# Reading a nanobody interface on a Massilia DUF6968 protein

How can a binder cover a surface where charged side chains lie beside greasy and aromatic ones? The charges need partners or water, while the nonpolar groups favor close burial. A nanobody meets this problem on a DUF6968 domain-containing protein from Massilia, whose sequence here may represent a single domain.

Target: MEDDISDVISERRLSLATDDGSIASIIVRIGRPLCVAGPEVYRCHFQFLGFDNNKIRYAEGDDSMQALILALTKIASHLYTSAEFRSMRLTLDGQCNLGFPLFVSDHQSTLFPDPIGLLLI

Starting nanobody: QVQLQESGGGLVQPGGSLRLSCIASGRNFSKYNVGWFRQVPGKERTFVSGIDGIGDSAYYVNSVKGRFTISRDRAKNTVYLQMNSLKPEDTAVYYCAAAGVLTLKQYWGQGTQVTVSS

Co-folded model of the target and the binder:
Amino acid sequence: MEDDISDVISERRLSLATDDGSIASIIVRIGRPLCVAGPEVYRCHFQFLGFDNNKIRYAEGDDSMQALILALTKIASHLYTSAEFRSMRLTLDGQCNLGFPLFVSDHQSTLFPDPIGLLLI
Amino acid sequence: QVQLQESGGGLVQPGGSLRLSCIASGRNFSKYNVGWFRQVPGKERTFVSGIDGIGDSAYYVNSVKGRFTISRDRAKNTVYLQMNSLKPEDTAVYYCAAAGVLTLKQYWGQGTQVTVSS
């Protein structure tokens, strides 16, 4: 396993209000999906610099497209369920919409009083 | 259209208390994340406190921990900021903001002035 993402294909800067009242940057990085074992195992790494202890994470898919899509959904899940986001401290240019996709099933959309669904990507 | 309105600001002596309210109309905000922010003239708006829309977990910047308490009354569609032991440094316009996860829309109130002076 690589200790850092060596081929970053996209980044996004987020803002985090810290305990001392200052603003820190979080860098969301996603790497090029790569075949890692056999022709049907692709891995797409992602990382949050300044968040989640900079841990490198990944998604796997049957092809590079699926690995990328699943990585984006995992990024959204980590950010939108975080205590930082839920306390209104994590923003993109002052907005709570961080620009990452959320998937909501039809079943989930009928269970919540407010729309918590994702517009189709 | 969704509207947030802050109230409860005013002039108070150091060591005094105020309770701010953020009341939402036009939509049920009981599941929204809500935050309090403050702005001093000539400075950017800064985060003060936030409350999770699901579990009501609260967060505070260090400068207000132990003095401020955020809370929610879901039946009244209202979020409160109880401010105790107020200091001159707490003087600012206070804004509430609410965020819905599904729409990723963020709503702001118009602000309420809090002035702490001896």
């Amino acid at each position: 396993m690589e200790d850092d993402i060596s081929d970053v294909i996209s980044e996004r800067r987020l803002s985090l209000a810290t305990d001392d009242g200052s603003i820190a940057s979080i860098i969301v990085r996603i790497g090029r999906p790569l075949c890692v074992a056999g022709p049907e195992v692709y891995r797409c790494h992602f990382q949050f610099l300044g968040f989640d202890n900079n841990k490198i994470r990944y998604a796997e898919g049957d092809d590079s497209m699926q690995a990328l899509i699943l990585a984006l959904t995992k990024i959204a899940s980590h950010l939108y369920t975080s205590a930082e986001f839920r306390s209104m401290r994590l923003t993109l240019d002052g907005q709570c919409n961080l620009g990452f996709p959320l998937f909501v099933s039809d079943h989930q959309s009928t269970l919540f009083p407010d729309p918590i669904g994702l517009l189709l990507i | 259209q969704v509207q947030l309105q802050e109230s409860g600001g005013g002039l108070v002596q150091p060591g005094g208390s105020l309770r701010l309210s953020c009341i939402a109309s036009g939509r049920n905000f009981s599941k929204y994340n809500v935050g309090w922010f403050r702005q001093v003239p000539g400075k950017e708006r800064t985060f003060v406190s936030g409350i999770d829309g699901i579990g009501d977990s609260a967060y505070y910047v260090n400068s207000v921990k132990g003095r401020f308490t955020i809370s929610r009354d879901r039946a009244k569609n209202t979020v409160y900021l109880q401010m105790n032991s107020l200091k001159p440094e707490d003087t600012a316009v206070y804004y509430c903001a609410a965020a819905g996860v599904l729409t990723l829309k963020q709503y702001w109130g118009q602000g309420t002035q809090v002035t702490v002076s001896s």

All structures and outcomes here come from computation, with no assay behind any verdict. Numbering runs sequentially along each chain rather than by an antibody scheme. Each mutant is built on and compared with the running best, initially the starting nanobody.

## 1. D52N

Binder D52, in CDR2, forms a salt bridge with target R86. Can a neutral amide stand in?

Prediction: The mutant is predicted to bind far more weakly, and no reliable pose emerges. Asparagine keeps the shape of aspartate, so the missing charge is the likely cause.

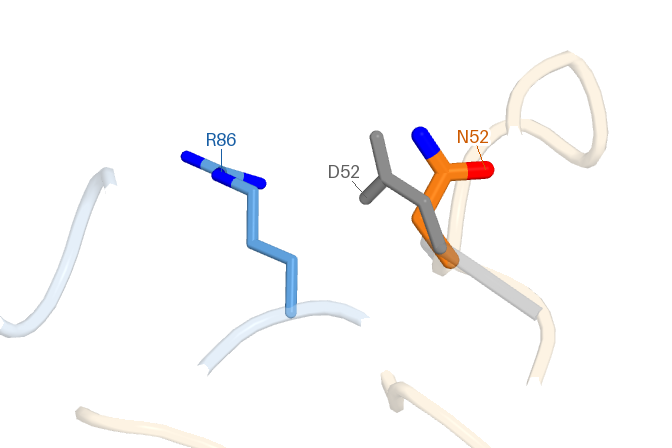
D52N is overlaid on the earlier pose beside target R86, with the old side chain gray, the new orange and target residues blue. Throughout, dashed lines are the polar contacts of just the one model drawn; a bond that most other predictions lack is treated as absent in the text.

## 2. Y59W + L104I

Binder Y59, in CDR2, hydrogen-bonds to target D19 and rests against S87 and R89. Binder L104, in CDR3, meets target Y80, N97 and L102. What follows from a larger ring and a shifted branch?

Prediction: The pair is predicted to weaken binding, leaving the pose uncertain. Either the lost hydroxyl or the altered shapes could be responsible.

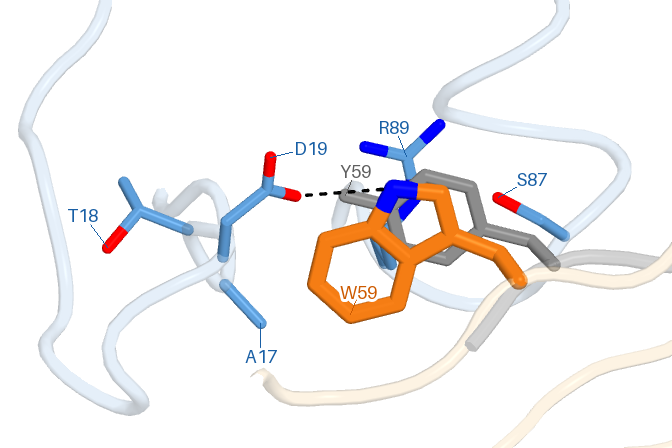
Y59W is shown with target D19, S87 and R89.

## 3. N28D

Binder N28, in CDR1, has no persistent target partner. Does a charge here matter?

Prediction: N28D is predicted to be advantageous and joins the running best. D28 also lacks a steady partner, although binder L102 gains contact with target V104. The effect may be indirect, through loop shape or electrostatics.

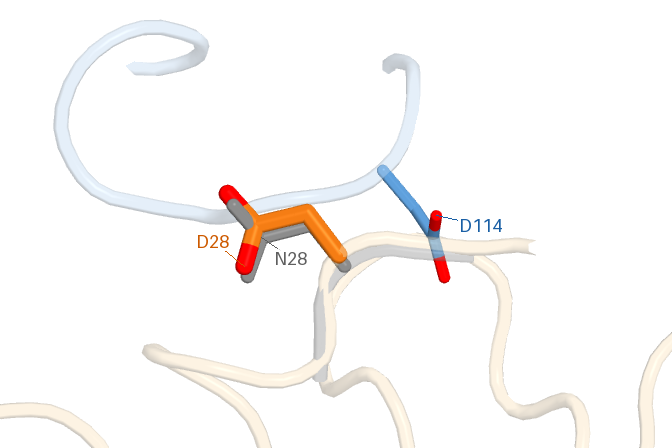
N28D is shown with target D114.

## 4. G50M + L104M

Binder G50, in CDR2, grazes target S87, while binder L104 lies against target Y80 and N97. How do two methionines fare?

Prediction: They are predicted to be severely damaging, with no dependable pose. Position 50 may lack room for a side chain, but either substitution could contribute.

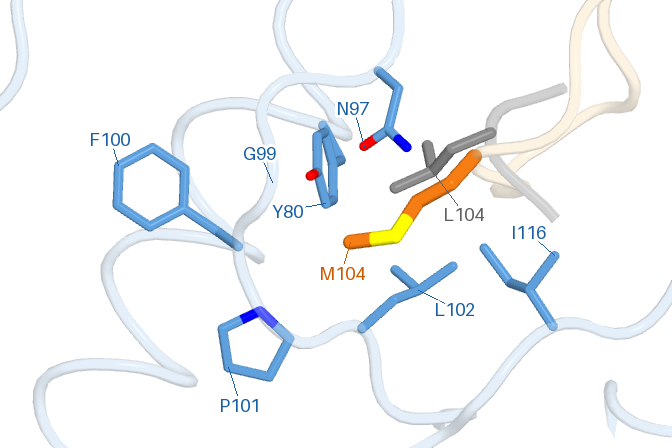
L104M is shown with target Y80, N97 and L102.

## 5. N33R

Binder N33, in CDR1, sits against target R86 and M88. What does a long, positive side chain do here?

Prediction: This mutant is a poorer predicted binder. R33 keeps both contacts and reaches target F85, hydrogen-bonding to its backbone. Placing a positive charge beside target R86 probably costs more than this gains.

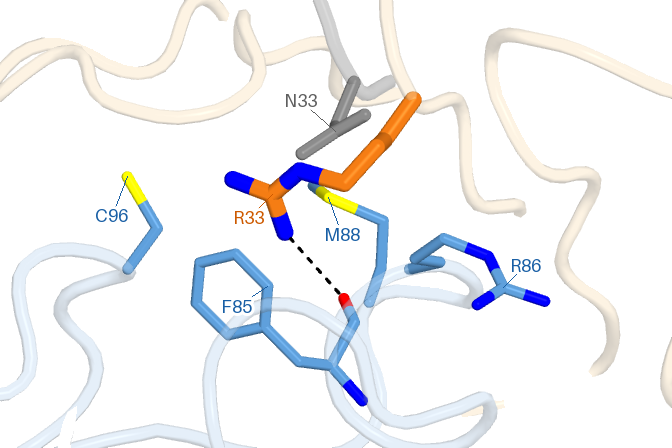
N33R is shown with target F85, R86 and M88.

## 6. G35N

Binder G35, in CDR1, only brushes target M88. What happens when it acquires an amide side chain?

Prediction: Binding is predicted to weaken sharply, and the complex cannot be placed with confidence. Asparagine may crowd the space that target M88 needs.

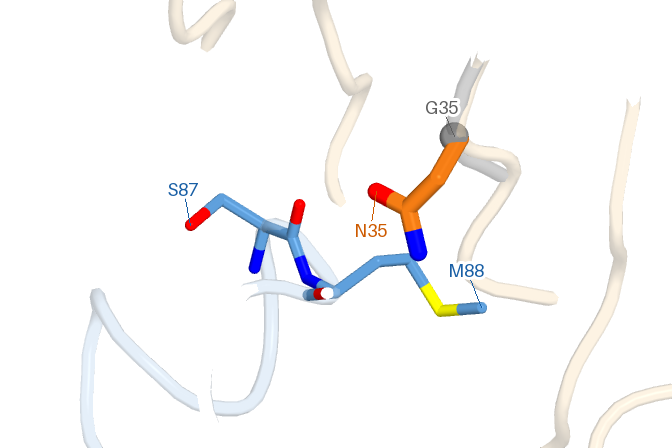
G35N is overlaid on the earlier pose near target S87 and M88.

## 7. N33M

Binder N33 still adjoins target R86 and M88. How does a long but uncharged replacement compare?

Prediction: N33M is predicted to be tolerated, with little change, so N33 stays. Methionine adds contacts with target F85 and C96, while binder Y59 loses target S87 and binder A99 loses target M88. These may cancel, and the result suggests that charge, more than length, hinders arginine here.

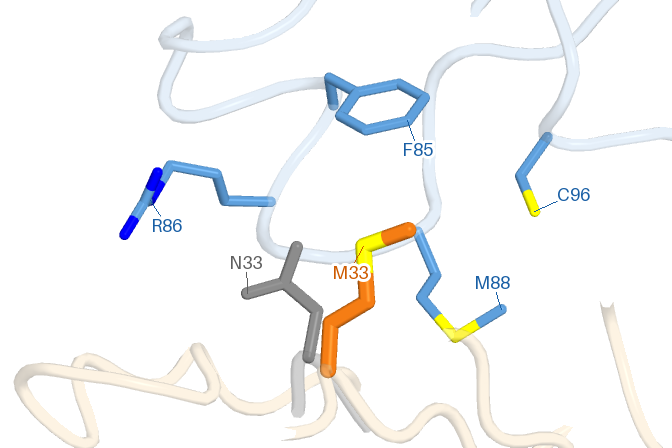
N33M is shown with target F85, R86, M88 and C96.

## 8. L102G + L104P

Binder L102, in CDR3, touches target V104 and F112 and makes a backbone hydrogen bond with G117. Binder L104 meets target Y80 and N97. What if glycine and proline replace them?

Prediction: The mutant is predicted to bind much worse and has no trustworthy pose. Removing both leucines sacrifices nonpolar surface and may also reshape the loop.

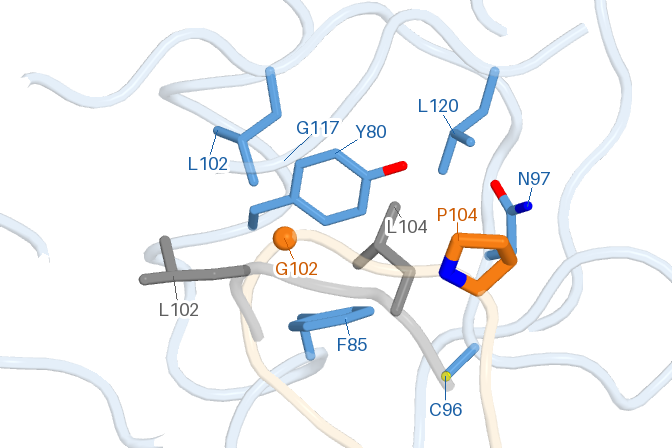
L102G + L104P is overlaid on the earlier pose near target Y80, N97 and G117.

## 9. I54E

Binder I54, in CDR2, lies at the fringe of target R86. What does an acid do in its place?

Prediction: I54E is predicted to strengthen binding and is carried forward. E54 still only grazes target R86, and binder L102 loses its packing with target V104 and F112. Longer-range attraction to the arginine is plausible, but no new salt bridge appears.

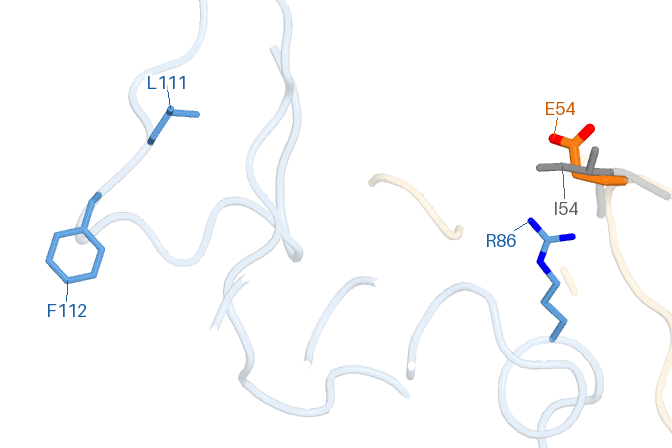
I54E is shown with target R86, L111 and F112.

## 10. D28T

Binder D28 makes no lasting target contact. Is threonine interchangeable with it?

Prediction: D28T is predicted to be strongly damaging. T28 has no regular partner either, so contacts offer no explanation. Aspartate outperforms both neutral residues tried here, hinting at a role for its charge.

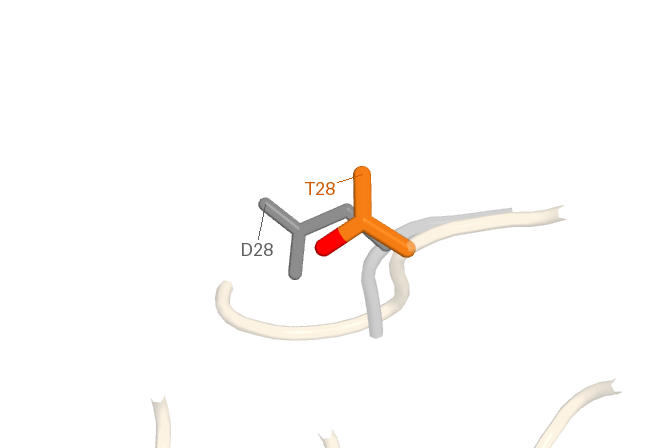
D28T is shown with no target residue near enough to draw.

## 11. Y59Q + L104S

Binder Y59 hydrogen-bonds to target D19, including its backbone, and touches S87 and R89. Binder L104 contacts target Y80, F85 and N97. Can smaller polar residues serve?

Prediction: The pair is predicted to bind far more weakly, without a settled pose. Losing the ring, the leucine or both probably removes useful packing.

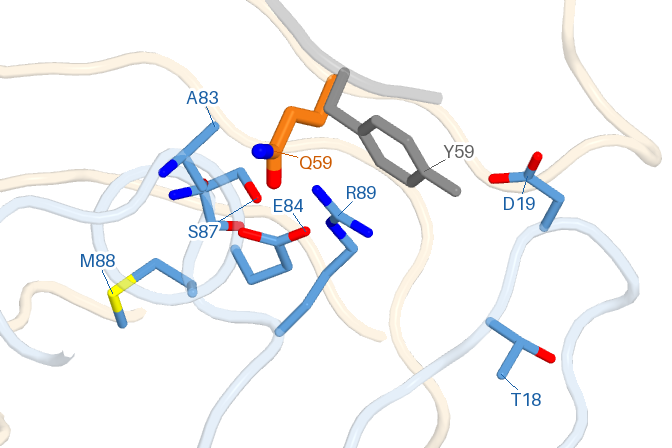
Y59Q is overlaid on the earlier pose near target D19, S87 and R89.

## 12. Y59H + L104F

Binder Y59 again faces target D19, S87 and R89, and binder L104 faces target Y80, F85 and N97. How do histidine and phenylalanine compare?

Prediction: Predicted binding is about the same, and the running best stands. H59 hydrogen-bonds to target D19 and R89, and F104 keeps target Y80 and N97. Binder K65 gains a salt bridge to target D19 and binder L102 regains target F112, but binder F47 loses target M88. A polar ring and a hydrophobic partner seem to preserve the original roles.

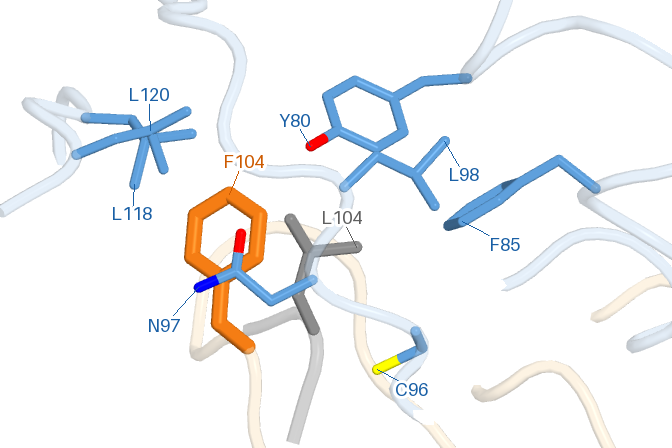
L104F is shown with target Y80, F85 and N97.

## 13. E54D + L104Q

Binder E54 skims target R86, and binder L104 nestles against target Y80, F85 and N97. What do a shorter acid and an amide bring?

Prediction: This is a much poorer predicted binder, even though D54 forms a salt bridge with target R86 and Q104 hydrogen-bonds to target N97. Q104 no longer packs against the aromatic rings, a plausible cost, though neither substitution is tested alone.

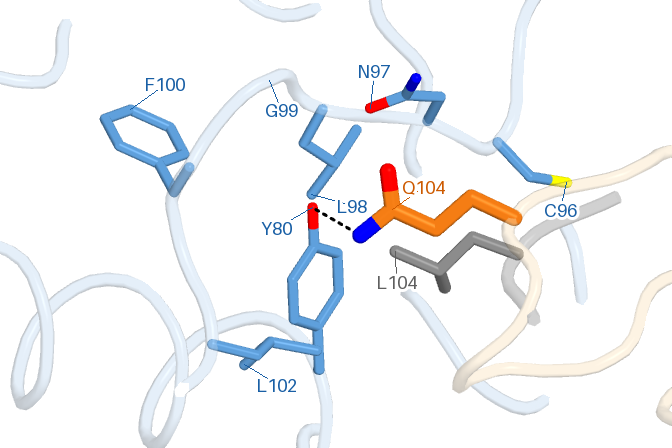
L104Q is shown with target Y80, N97 and L102.

## 14. V34Q + G50R

Binder V34, in CDR1, lightly touches target M88, as binder G50 does target S87. What is the effect of longer, polar side chains?

Prediction: Together they are predicted to weaken binding greatly, and no convincing pose remains. Arginine may crowd a site already flanked by target arginines, while glutamine may disturb the nanobody's core.

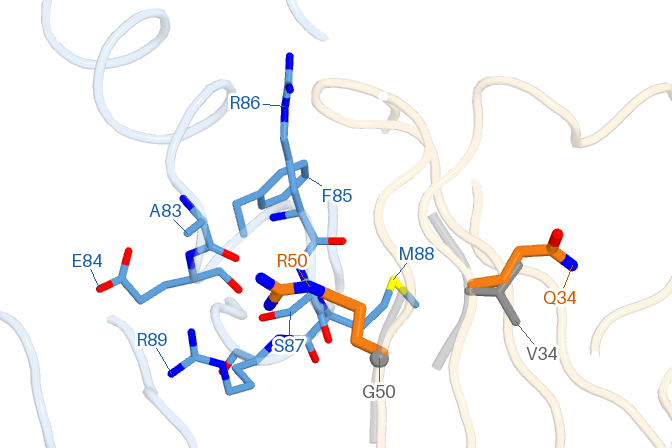
V34Q + G50R is overlaid on the earlier pose near target R86, S87, M88 and R89.

## 15. V101T + K105M

In CDR3, binder V101 has no consistent partner and binder K105 just reaches target C96. What comes of adding a hydroxyl and removing a charge?

Prediction: The mutant is predicted to bind more tightly and becomes the running best. T101 grazes target L102, and M105 remains marginal to target C96. Such faint contacts explain little, and the credit cannot be divided.

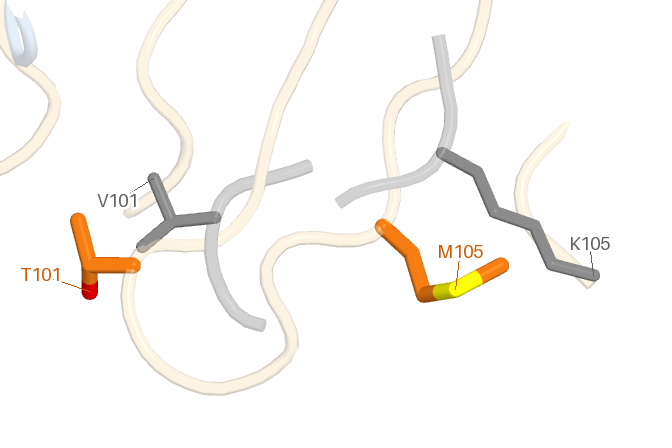
V101T + K105M is shown with no target residue in drawing range.

## 16. A97G + L104Y

Binder A97, in CDR3, brushes target M88, while binder L104 contacts target Y80, F85, N97 and L102. How do a trimmed methyl and an added phenol fare?

Prediction: The combination is predicted to be highly damaging, and its pose is unresolved. Since phenylalanine is tolerated at 104 alongside H59, the extra hydroxyl or a loop loosened by glycine may be responsible.

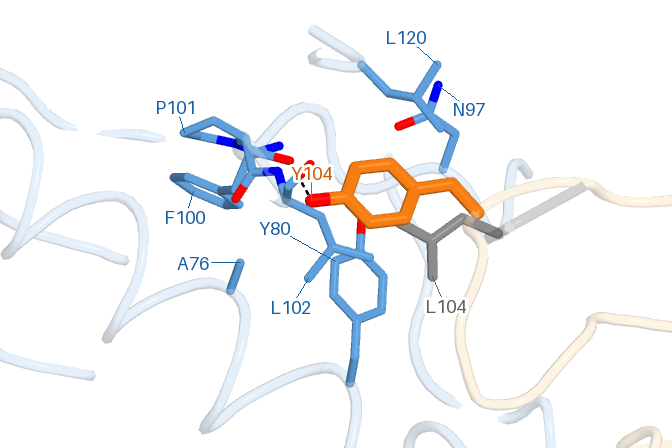
L104Y is shown with target Y80, N97 and L102.

## 17. R27K + L104V

Binder R27, in CDR1, is at the edge of target P113, and binder L104 lies among target Y80, F85, N97 and L102. Do two conservative substitutions register?

Prediction: The mutant is predicted to bind worse. K27 gains a salt bridge with target D114, but V104 packs only against target N97 and G117. Valine may be too short to reach the aromatic rings.

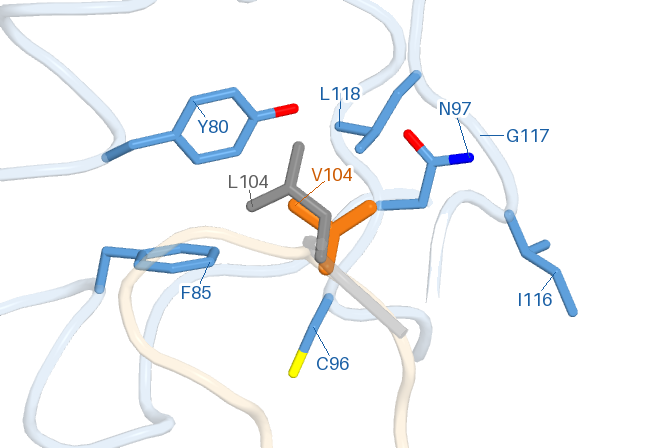
L104V is shown with target Y80, F85, N97 and G117.

## 18. A99V + L104G

Binder A99, in CDR3, rests on target M88 and C96, while binder L104 covers target Y80, F85, N97 and L102. What if bulk moves from 104 to 99?

Prediction: The exchange is predicted to weaken binding. The pose shifts, V99 adds target F85, and G104 only skims target N97 and L102. Binder F37, N62 and Q106 gain contacts with target M88, D19 and Q95 respectively, perhaps offsetting part of the leucine's loss.

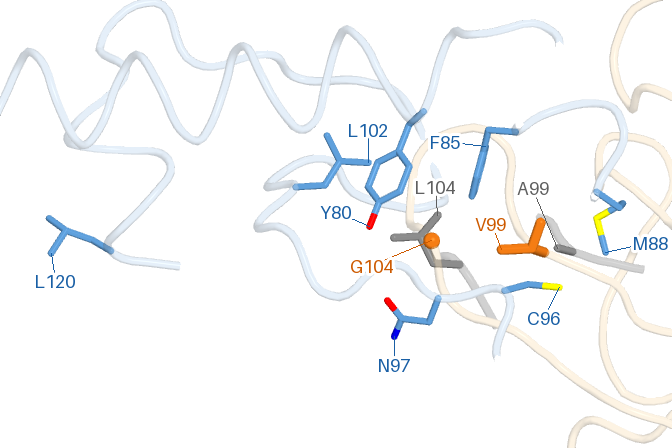
A99V + L104G is shown with target Y80, F85, M88, C96 and N97.

## 19. G100D + T101V

In CDR3, binder G100 has no steady partner and binder T101 grazes target L102. What follows from adding an acid and restoring valine?

Prediction: The pair is predicted to bind better and is kept. D100 finds no steady partner, and V101 remains at the edge of target L102. Contacts leave the gain unexplained, though charge or loop shape may contribute.

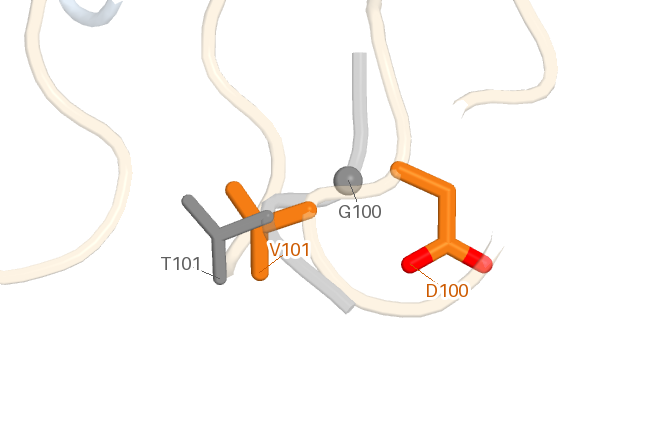
G100D + T101V is shown with no target residue close enough to draw.

## The overall best design

Mutant 19 is the overall best, carrying N28D + I54E + G100D + K105M relative to the start. It is predicted to bind far better than the starting nanobody, with moderate confidence in the modelled interface.

Final nanobody: QVQLQESGGGLVQPGGSLRLSCIASGRDFSKYNVGWFRQVPGKERTFVSGIDGEGDSAYYVNSVKGRFTISRDRAKNTVYLQMNSLKPEDTAVYYCAAADVLTLMQYWGQGTQVTVSS

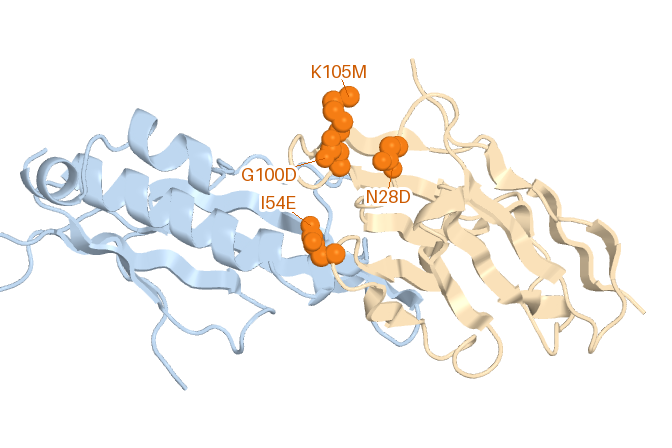
The final complex shows the target in pale blue, the binder in pale orange and side chains that differ from the start as orange spheres.

## What this target wants from a binder

The predictions favor keeping the central contacts. Binder position 52 calls for an acid facing target R86, and position 33 for an uncharged residue beside target R86 and M88. A hydrogen-bonding ring at binder 59 suits target D19 and R89, and leucine at binder 104 suits target Y80, N97 and L102. Histidine and phenylalanine are tolerated there as a pair, but neither position is varied alone.

Binder F47 and A99 cover target M88, while binder N62 and Q106 hydrogen-bond to the backbone of target D19 and C96. Of these, only A99 is ever substituted.

The predicted gains come from the periphery. All four retained substitutions make the binder more negative, although only those at 28 and 54 are tested singly. The predictions argue against arginine at binder 33, asparagine at 35 and, less certainly, bulk at 50 or small or polar residues at 104. They also warn against trading nonpolar packing for an extra hydrogen bond or salt bridge.